Mutating a nanobody against ribosomal protein uL16

A phenylalanine on a loop of large ribosomal subunit protein uL16 was the landmark of this binding site. Near it lay a short strand, a stretch of helix and many arginines and lysines. All structures and effects on binding described here were computed, and none was measured.

Target sequence: MLMPKRVKYRKTQRGRMKGNSGRGTDVSFGSFGLKAIEPAWITSRQIEAARVAMTRFMKRDGKIWIRIFPDKPVTKKPAETRMGSGKGSPEFWVAVVKPGRIMFEADGVPKEVATEAFRLAAKKLPIKTRFIVRPDYED

Starting nanobody: EVKLVESGGGLVQPGGSLRLSCAASGSTFIPNAMGWYRQTPGKQRDLVADIASRGRTYYGDSVKGRFTISRDNTKNTVYLQMNSLKPEDTAVYYCYGQDDDADWYWGQGTQVTVSS

This is the structural model for those sequences.
Amino acid sequence: MLMPKRVKYRKTQRGRMKGNSGRGTDVSFGSFGLKAIEPAWITSRQIEAARVAMTRFMKRDGKIWIRIFPDKPVTKKPAETRMGSGKGSPEFWVAVVKPGRIMFEADGVPKEVATEAFRLAAKKLPIKTRFIVRPDYED
Amino acid sequence: EVKLVESGGGLVQPGGSLRLSCAASGSTFIPNAMGWYRQTPGKQRDLVADIASRGRTYYGDSVKGRFTISRDNTKNTVYLQMNSLKPEDTAVYYCYGQDDDADWYWGQGTQVTVSS
């Protein structure tokens, strides 16, 4: 969107004027996001548990996006076996998450539904999180 | 089962252009998101660009302004137009998709090489 051609320099307050400049604009696909506020390695199992919690609660009514991918392999070979033998196979996979990373996004449901879905998802994650609403969201 | 098929990779000179395509076959639904990651040897996959079913897009900082992602929902196909290519863009480019359950699907990858 965006064409600032009609009333651009006066108090037109077109799109820019109606919405604040979106800060927390890490939410890119949906209206709502679940943001990490601590660093962590989040396992693929934890991501799946969070996904299931959200999809069960929202059923087919909305859309959910996972914005992190667990592409880092982790081995759990005991130290005493690692020194003289072959290397272990990956035991599991993690997404490396830094504070501020949007991990999940949602849309197509009321804000209250997204809030509860994300609360359920957050219980499956090993870190504290924050619910984010995109700045231009309308109730 | 959903399968993702990439095409359009190849060798190109710096400053050149390529257009990647990725079709989601074996599916009658519109994926929630489709897009591209890239990977150089020994590194993790980096998100290049992706696009939601409703058209919102995201671009990684290193490609913003040079790459354009688009999708054709009638063909369940996503396109990545890559302009002003640099040697740093050399990688295997993987198509990905997410379905309505946010399950991930990956293509086999297509090599893009930017070199004199």

Residues were numbered sequentially along each chain, without an antibody numbering scheme. The binder's Ala33, Asp50, Ala52 and Arg56 surrounded that phenylalanine, the target's Phe29. Binder residues Asn32 and Gln98 hydrogen-bonded to the target strand running from Lys63 to Ile66, while CDR3 reached the target's Arg51 and Phe69. Each variant was made from and compared with the best design so far, called the template.

D103G, in CDR3, was predicted to be harmful. The binder's Asp103 had formed a salt bridge with the target's Arg51 while sitting near the similarly charged Glu48. The glycine variant could not be placed reliably on the target, perhaps because glycine made the loop too flexible.

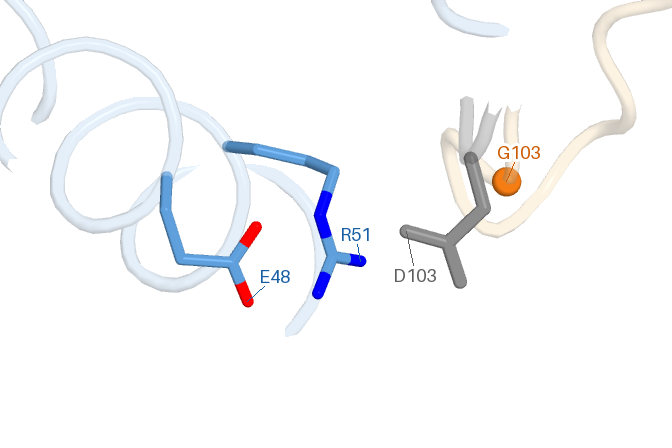
D103G overlaid on the template's pose near the target's Glu48 and Arg51, with the old side chain gray, the new one orange and target residues blue. These views use one predicted model apiece and draw its polar contacts as dashes; the description keeps to bonds found in a majority of the models.

W104I also gave a predicted loss. The binder's Trp104, in CDR3, had rested against the target's Ile66 and Phe69, whereas isoleucine reached only Phe69. The broad indole ring probably covered this hydrophobic patch better than a small branched chain could.

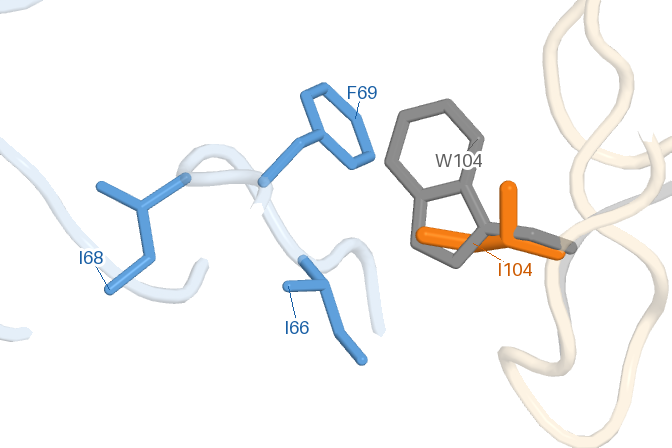
W104I beside the target's Ile66, Ile68 and Phe69.

R56A was predicted to be harmless. In CDR2, arginine had touched the target's Phe29 and Arg134 and hydrogen-bonded to the Gly30 backbone; alanine kept only the Phe29 contact. Relief from repulsion by Arg134 may have offset what was given up. With no gain, the template stayed.

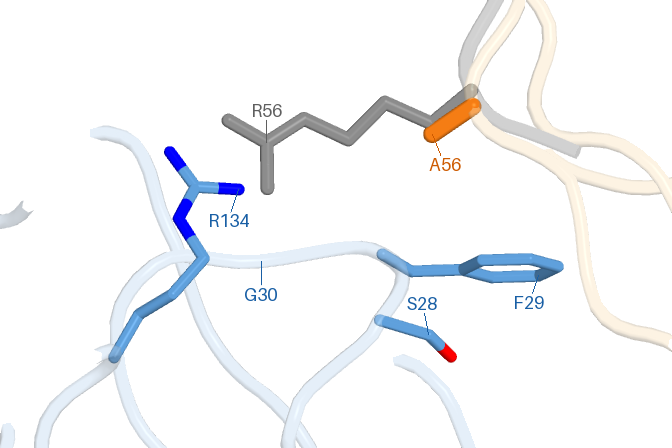
R56A with the target's Ser28, Phe29, Gly30 and Arg134.

A52P brought a predicted loss. Proline kept this CDR2 position against the target's Phe29 and added a contact with Trp65, but the binder's Arg56 no longer lay against Phe29. The rigid ring may have distorted the loop around the phenylalanine.

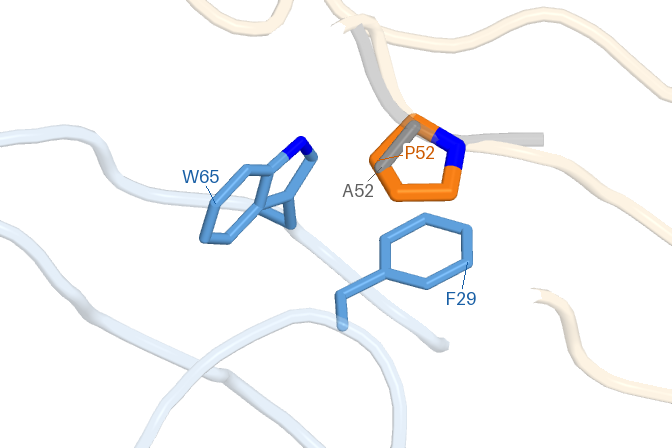
A52P next to the target's Phe29 and Trp65.

D50G+Y58D+A102I+D103P was predicted to make no real difference and was not kept. In CDR2, glycine gave up Asp50's salt bridge to the target's Arg67 and most of its contact with Phe29. The binder's new Asp58, replacing a tyrosine that only grazed the surface, paired with the target's Arg23 and Arg67 and met Phe29, so the acid had in effect moved. In CDR3, Ile102 lost alanine's contacts with the target's Arg51 and Ile66, and Pro103 leaned on Arg51 without a salt bridge. Gains and losses may have cancelled.

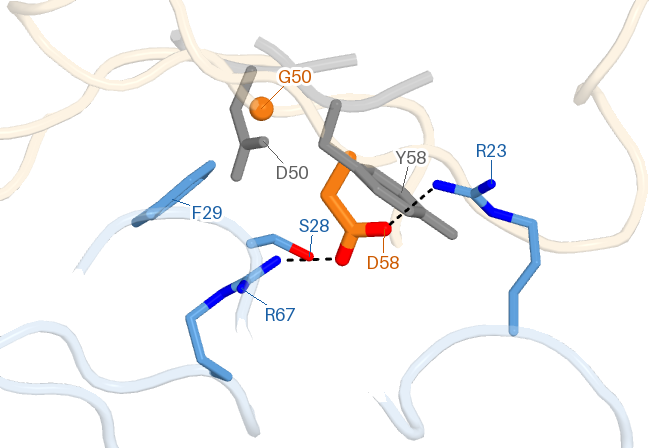
Y58D and D50G among the target's Arg23, Ser28, Phe29 and Arg67.

For Q98L, the predicted loss was large. The binder's Gln98, in CDR3, had lain against the target's Ile66 and hydrogen-bonded to its backbone. Leucine is similar in size but cannot make that side-chain bond, and no dependable complex emerged. This suggested that the strand's backbone needed a polar partner here.

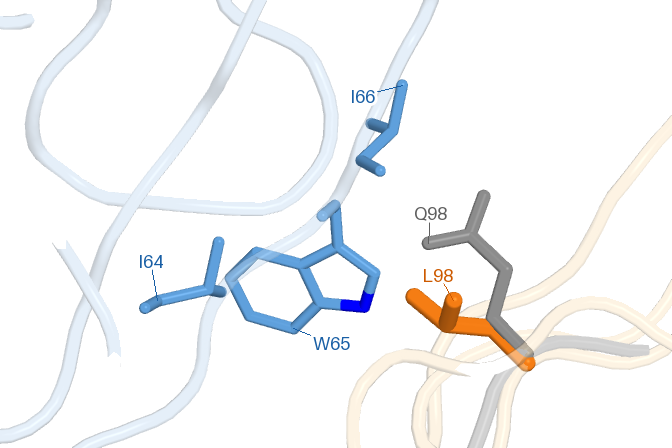
Q98L overlaid on the template's pose beside the target's Ile64, Trp65 and Ile66.

N32T+I51P+R56Y+D101S was predicted to be very harmful, and the binder's position became uncertain. Its Asn32, in CDR1, had hydrogen-bonded to the target's Lys63 and the Ile64 backbone, and had bonded to Trp65 through its own backbone. The binder's Ile51 had brushed Phe29, its Arg56 had lain against that ring, and its Asp101 backbone had bonded to the target's Arg51. Losing the asparagine amide or forcing proline into CDR2 could each have mattered, but neither was isolated.

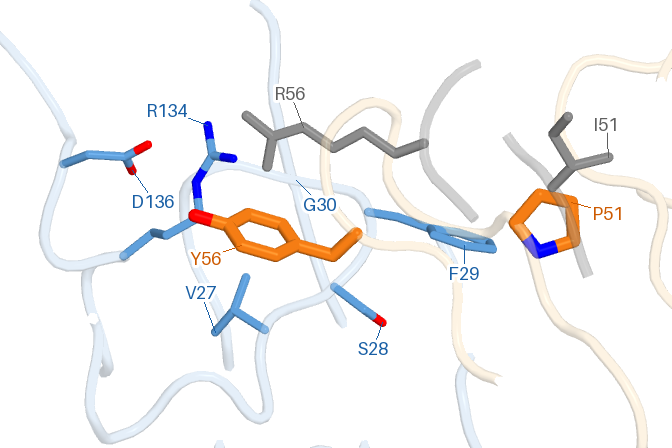
R56Y and I51P overlaid on the template's pose near the target's Phe29, Gly30 and Arg134.

D103N was predicted to be helpful and became the template. Asparagine only skimmed the target's Arg51, so the salt bridge was gone, but so was the negative charge near the target's Glu48. The bridge was apparently dispensable. Since glycine had also removed the charge, the benefit probably depended on keeping a side chain and a less flexible backbone as well.

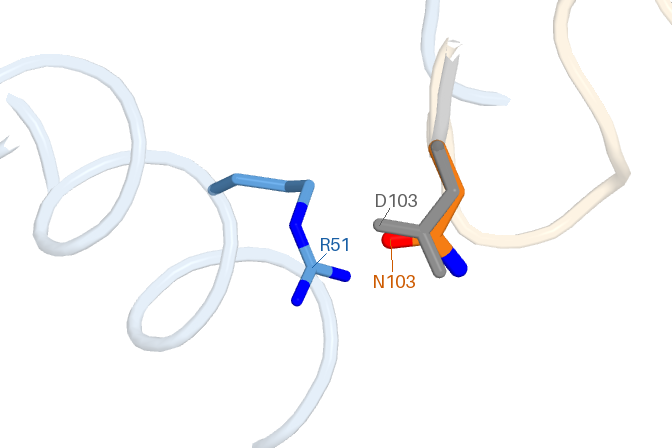
D103N by the target's Arg51, with the earlier binder overlaid on the variant's pose.

N32Q+I51L+R54S+Y58H came out as a predicted loss. The binder's longer Gln32 kept the bonds to the target's Ile64 and Trp65 but missed Lys63. Its Ser54, in CDR2, could not maintain arginine's salt bridge to the target's Asp107, while its Leu51 and His58 stayed marginal, like the residues they replaced. The pose shifted, and the binder's Asp100 lost a salt bridge to Lys63. The missing polar contacts were a plausible shared cause.

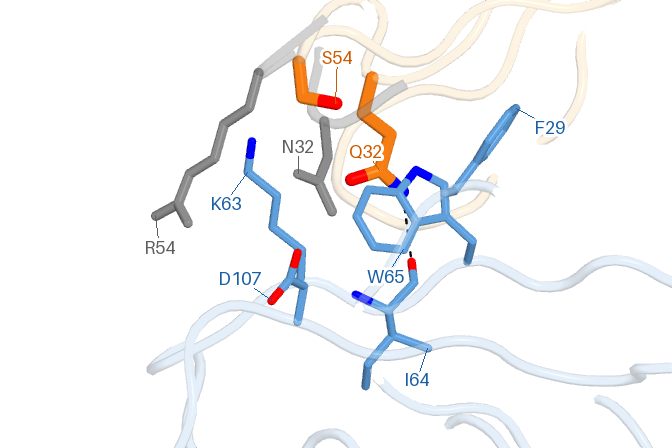
N32Q and R54S with the target's Phe29, Lys63, Ile64, Trp65 and Asp107.

A large predicted loss followed N32A+R56D+D101Q+N103E, which yielded no trustworthy pose. Alanine removed the binder's amide facing the target strand, and aspartate replaced the arginine that had bonded to the backbone of the target's Phe29 and Gly30. The CDR3 mutations both lay by the target's Arg51, with Glu103 restoring an acid there. The blame could not be divided among them.

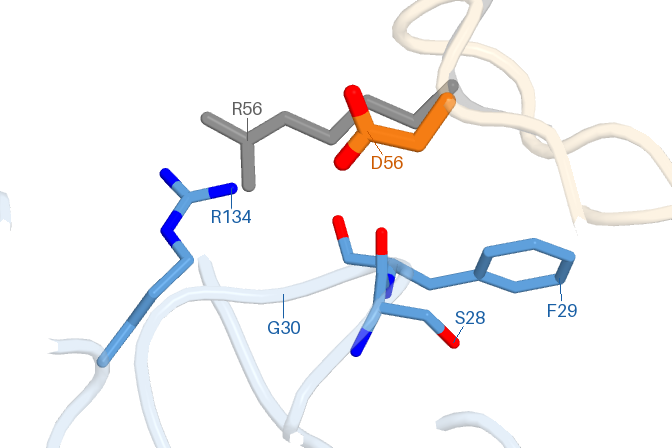
R56D overlaid on the template's pose near the target's Ser28, Phe29, Gly30 and Arg134.

N32L+D50F+R54S+D100W was predicted to be strongly harmful, again with no reliable placement. It removed the binder's Asn32 side-chain bonds, along with salt bridges from its Asp50, Arg54 and Asp100 to the target's Arg67, Asp107 and Lys63, respectively. Largely hydrophobic replacements probably suited these charged partners poorly.

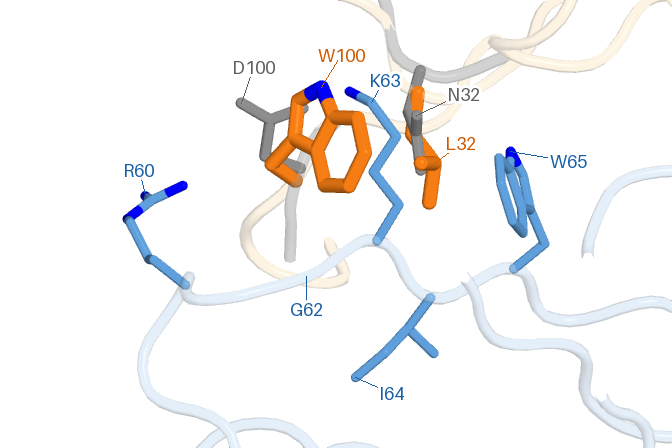
N32L and D100W overlaid on the template's pose along the target's Arg60, Lys63, Ile64 and Trp65.

Y58N alone produced a predicted loss. The binder's Tyr58 had lightly touched the target's Arg23, Gly24, Ser28, Phe29 and Arg67, and the shorter asparagine no longer reached Arg23 or Gly24. Such faint contacts explained little, although the ring may have offered useful loose coverage.

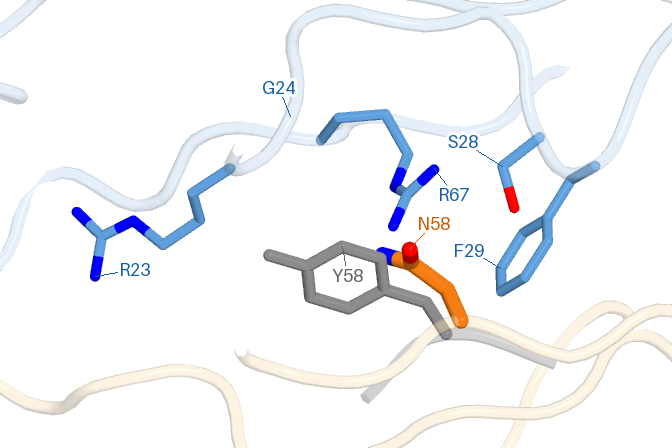
Y58N facing the target's Arg23, Gly24, Ser28, Phe29 and Arg67.

With I51F+R56Q+D101N+A102I, the predicted loss was severe and the complex was left undefined. The binder's Ile51 and Arg56 had been near the target's Phe29, and its Asp101 had bonded to the target's Arg51. Its small Ala102 had nestled among that arginine, Ile64 and Ile66. Crowding was possible, but Ile102 had been tolerated in an earlier combination, so no single cause stood out.

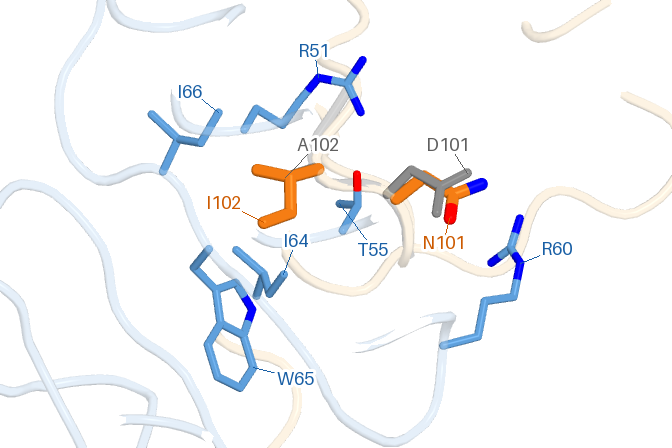
A102I and D101N overlaid on the template's pose near the target's Arg51, Thr55, Ile64 and Ile66.

Y58T was predicted to be harmful. Threonine exchanged tyrosine's spread of light contacts for a hydrogen bond to the target's Ser28. That bond apparently did not make up for the ring.

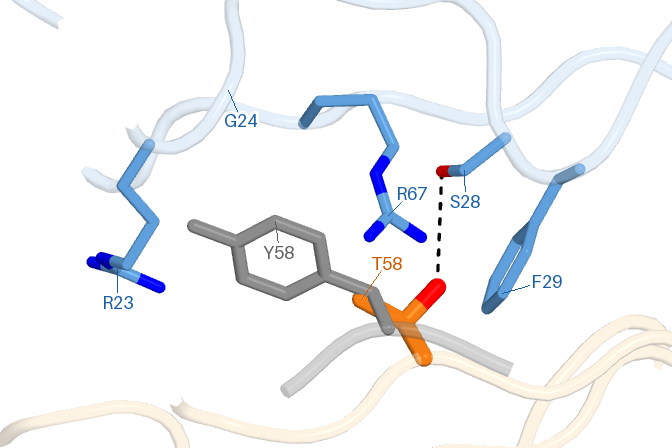
Y58T near the target's Arg23, Ser28, Phe29 and Arg67.

Y58K carried a large predicted loss. Lysine only grazed the target's Ser28, Phe29 and Arg67, much as asparagine had, so the contacts did not explain the size of the effect. A positive charge in the neighborhood of the target's Arg23 and Arg67 was a likely extra penalty.

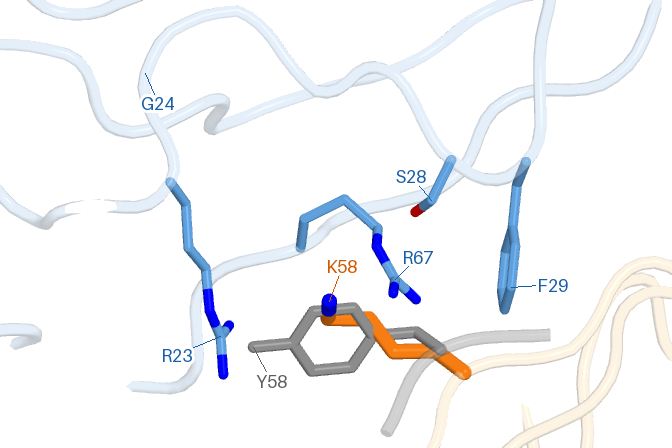
Y58K near the target's Arg23, Ser28, Phe29 and Arg67.

P31F+Y58N+D101L+N103R gave a large predicted gain and became the template. The binder's Leu101 kept the backbone bond to the target's Arg51 and added side-chain contacts with Thr55 and Arg60. Its Arg103 lay against Arg51 more fully than asparagine had, despite the shared charge. Position 31 in CDR1 made no lasting target contact before or after, the binder's Asn58 stayed peripheral, and its Asp100 lost the bridge to the target's Lys63. Because Y58N alone had been a predicted loss, better CDR3 packing against the helix was a plausible explanation, though no mutation could be credited individually.

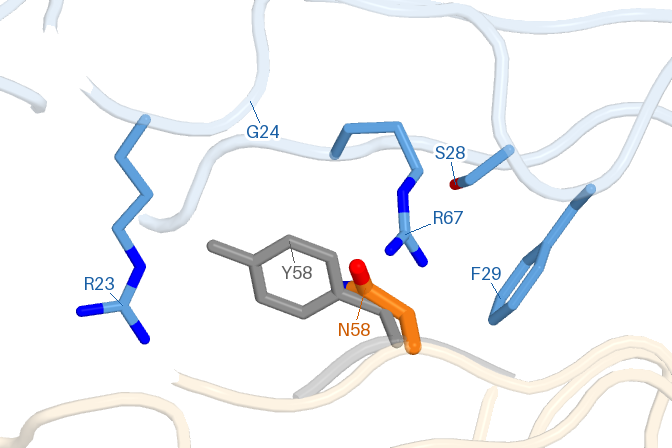
Y58N with the target's Arg23, Gly24, Ser28, Phe29 and Arg67.

Q98R was predicted to be highly harmful, leaving no credible pose. The binder's glutamine had still been bonded to the target's Ile66 backbone. Arginine can donate hydrogen bonds, but it is longer and charged. Together with Q98L, this suggested a need for both the reach and the neutral polarity of glutamine.

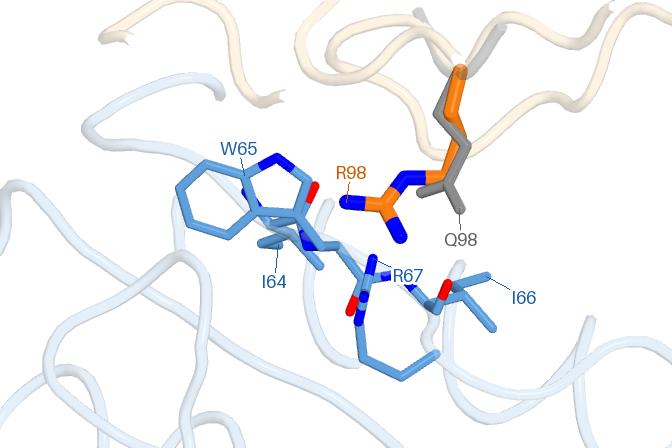
Q98R overlaid on the template's pose beside the target's Ile64, Trp65, Ile66 and Arg67.

L101F was predicted to be harmless but no better, and leucine was retained. Phenylalanine preserved the backbone bond to the target's Arg51 and the contact with Thr55. It lost the contact with Arg60, while the binder's Trp104 regained one with the target's Ile66. Either hydrophobic side chain seemed to serve.

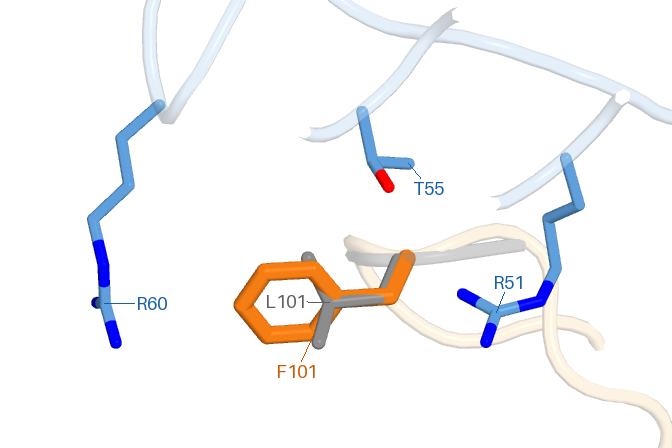
L101F beside the target's Arg51, Thr55 and Arg60.

The best design overall carried P31F+Y58N+D101L+D103R relative to the start, with position 103 having passed through asparagine. It showed a large predicted gain over the starting nanobody and a confidently modelled interface.

Final nanobody: EVKLVESGGGLVQPGGSLRLSCAASGSTFIFNAMGWYRQTPGKQRDLVADIASRGRTNYGDSVKGRFTISRDNTKNTVYLQMNSLKPEDTAVYYCYGQDDLARWYWGQGTQVTVSS

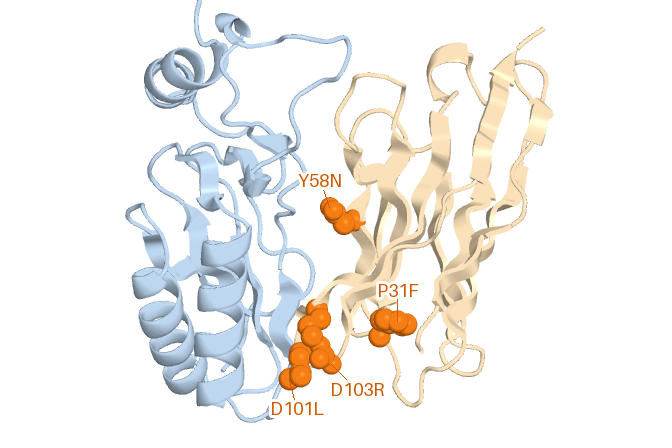
The final complex, with the target pale blue, the binder pale orange and side chains that differ from the start as orange spheres.

The predictions favored a binder that held the target's strand with neutral amides. Gln98 at the Ile66 backbone was the clearest requirement. Asn32 at Lys63 and Trp65 also appeared important, though it was only ever changed in combinations. Around the target's Phe29, they favored the binder's small Ala52 over proline, with Ala33 alongside and Asp50 supplying an acid for the target's Arg67; the binder's Arg56 was replaceable by alanine. The target's Phe69 was covered by the binder's Trp104 and Trp106, with tryptophan preferred to isoleucine at 104.

Near the target's Arg51 and Thr55, the best predictions came with leucine or phenylalanine at binder position 101, a compact Ala102 and arginine at 103, where asparagine had already outperformed aspartate. The predictions argued against glycine at 103, leucine or arginine at 98, and lysine at 58, where tyrosine beat every single replacement tried. On this arginine-rich surface, they did not reward charge matching alone, and close packing and backbone hydrogen bonds appeared to matter at least as much.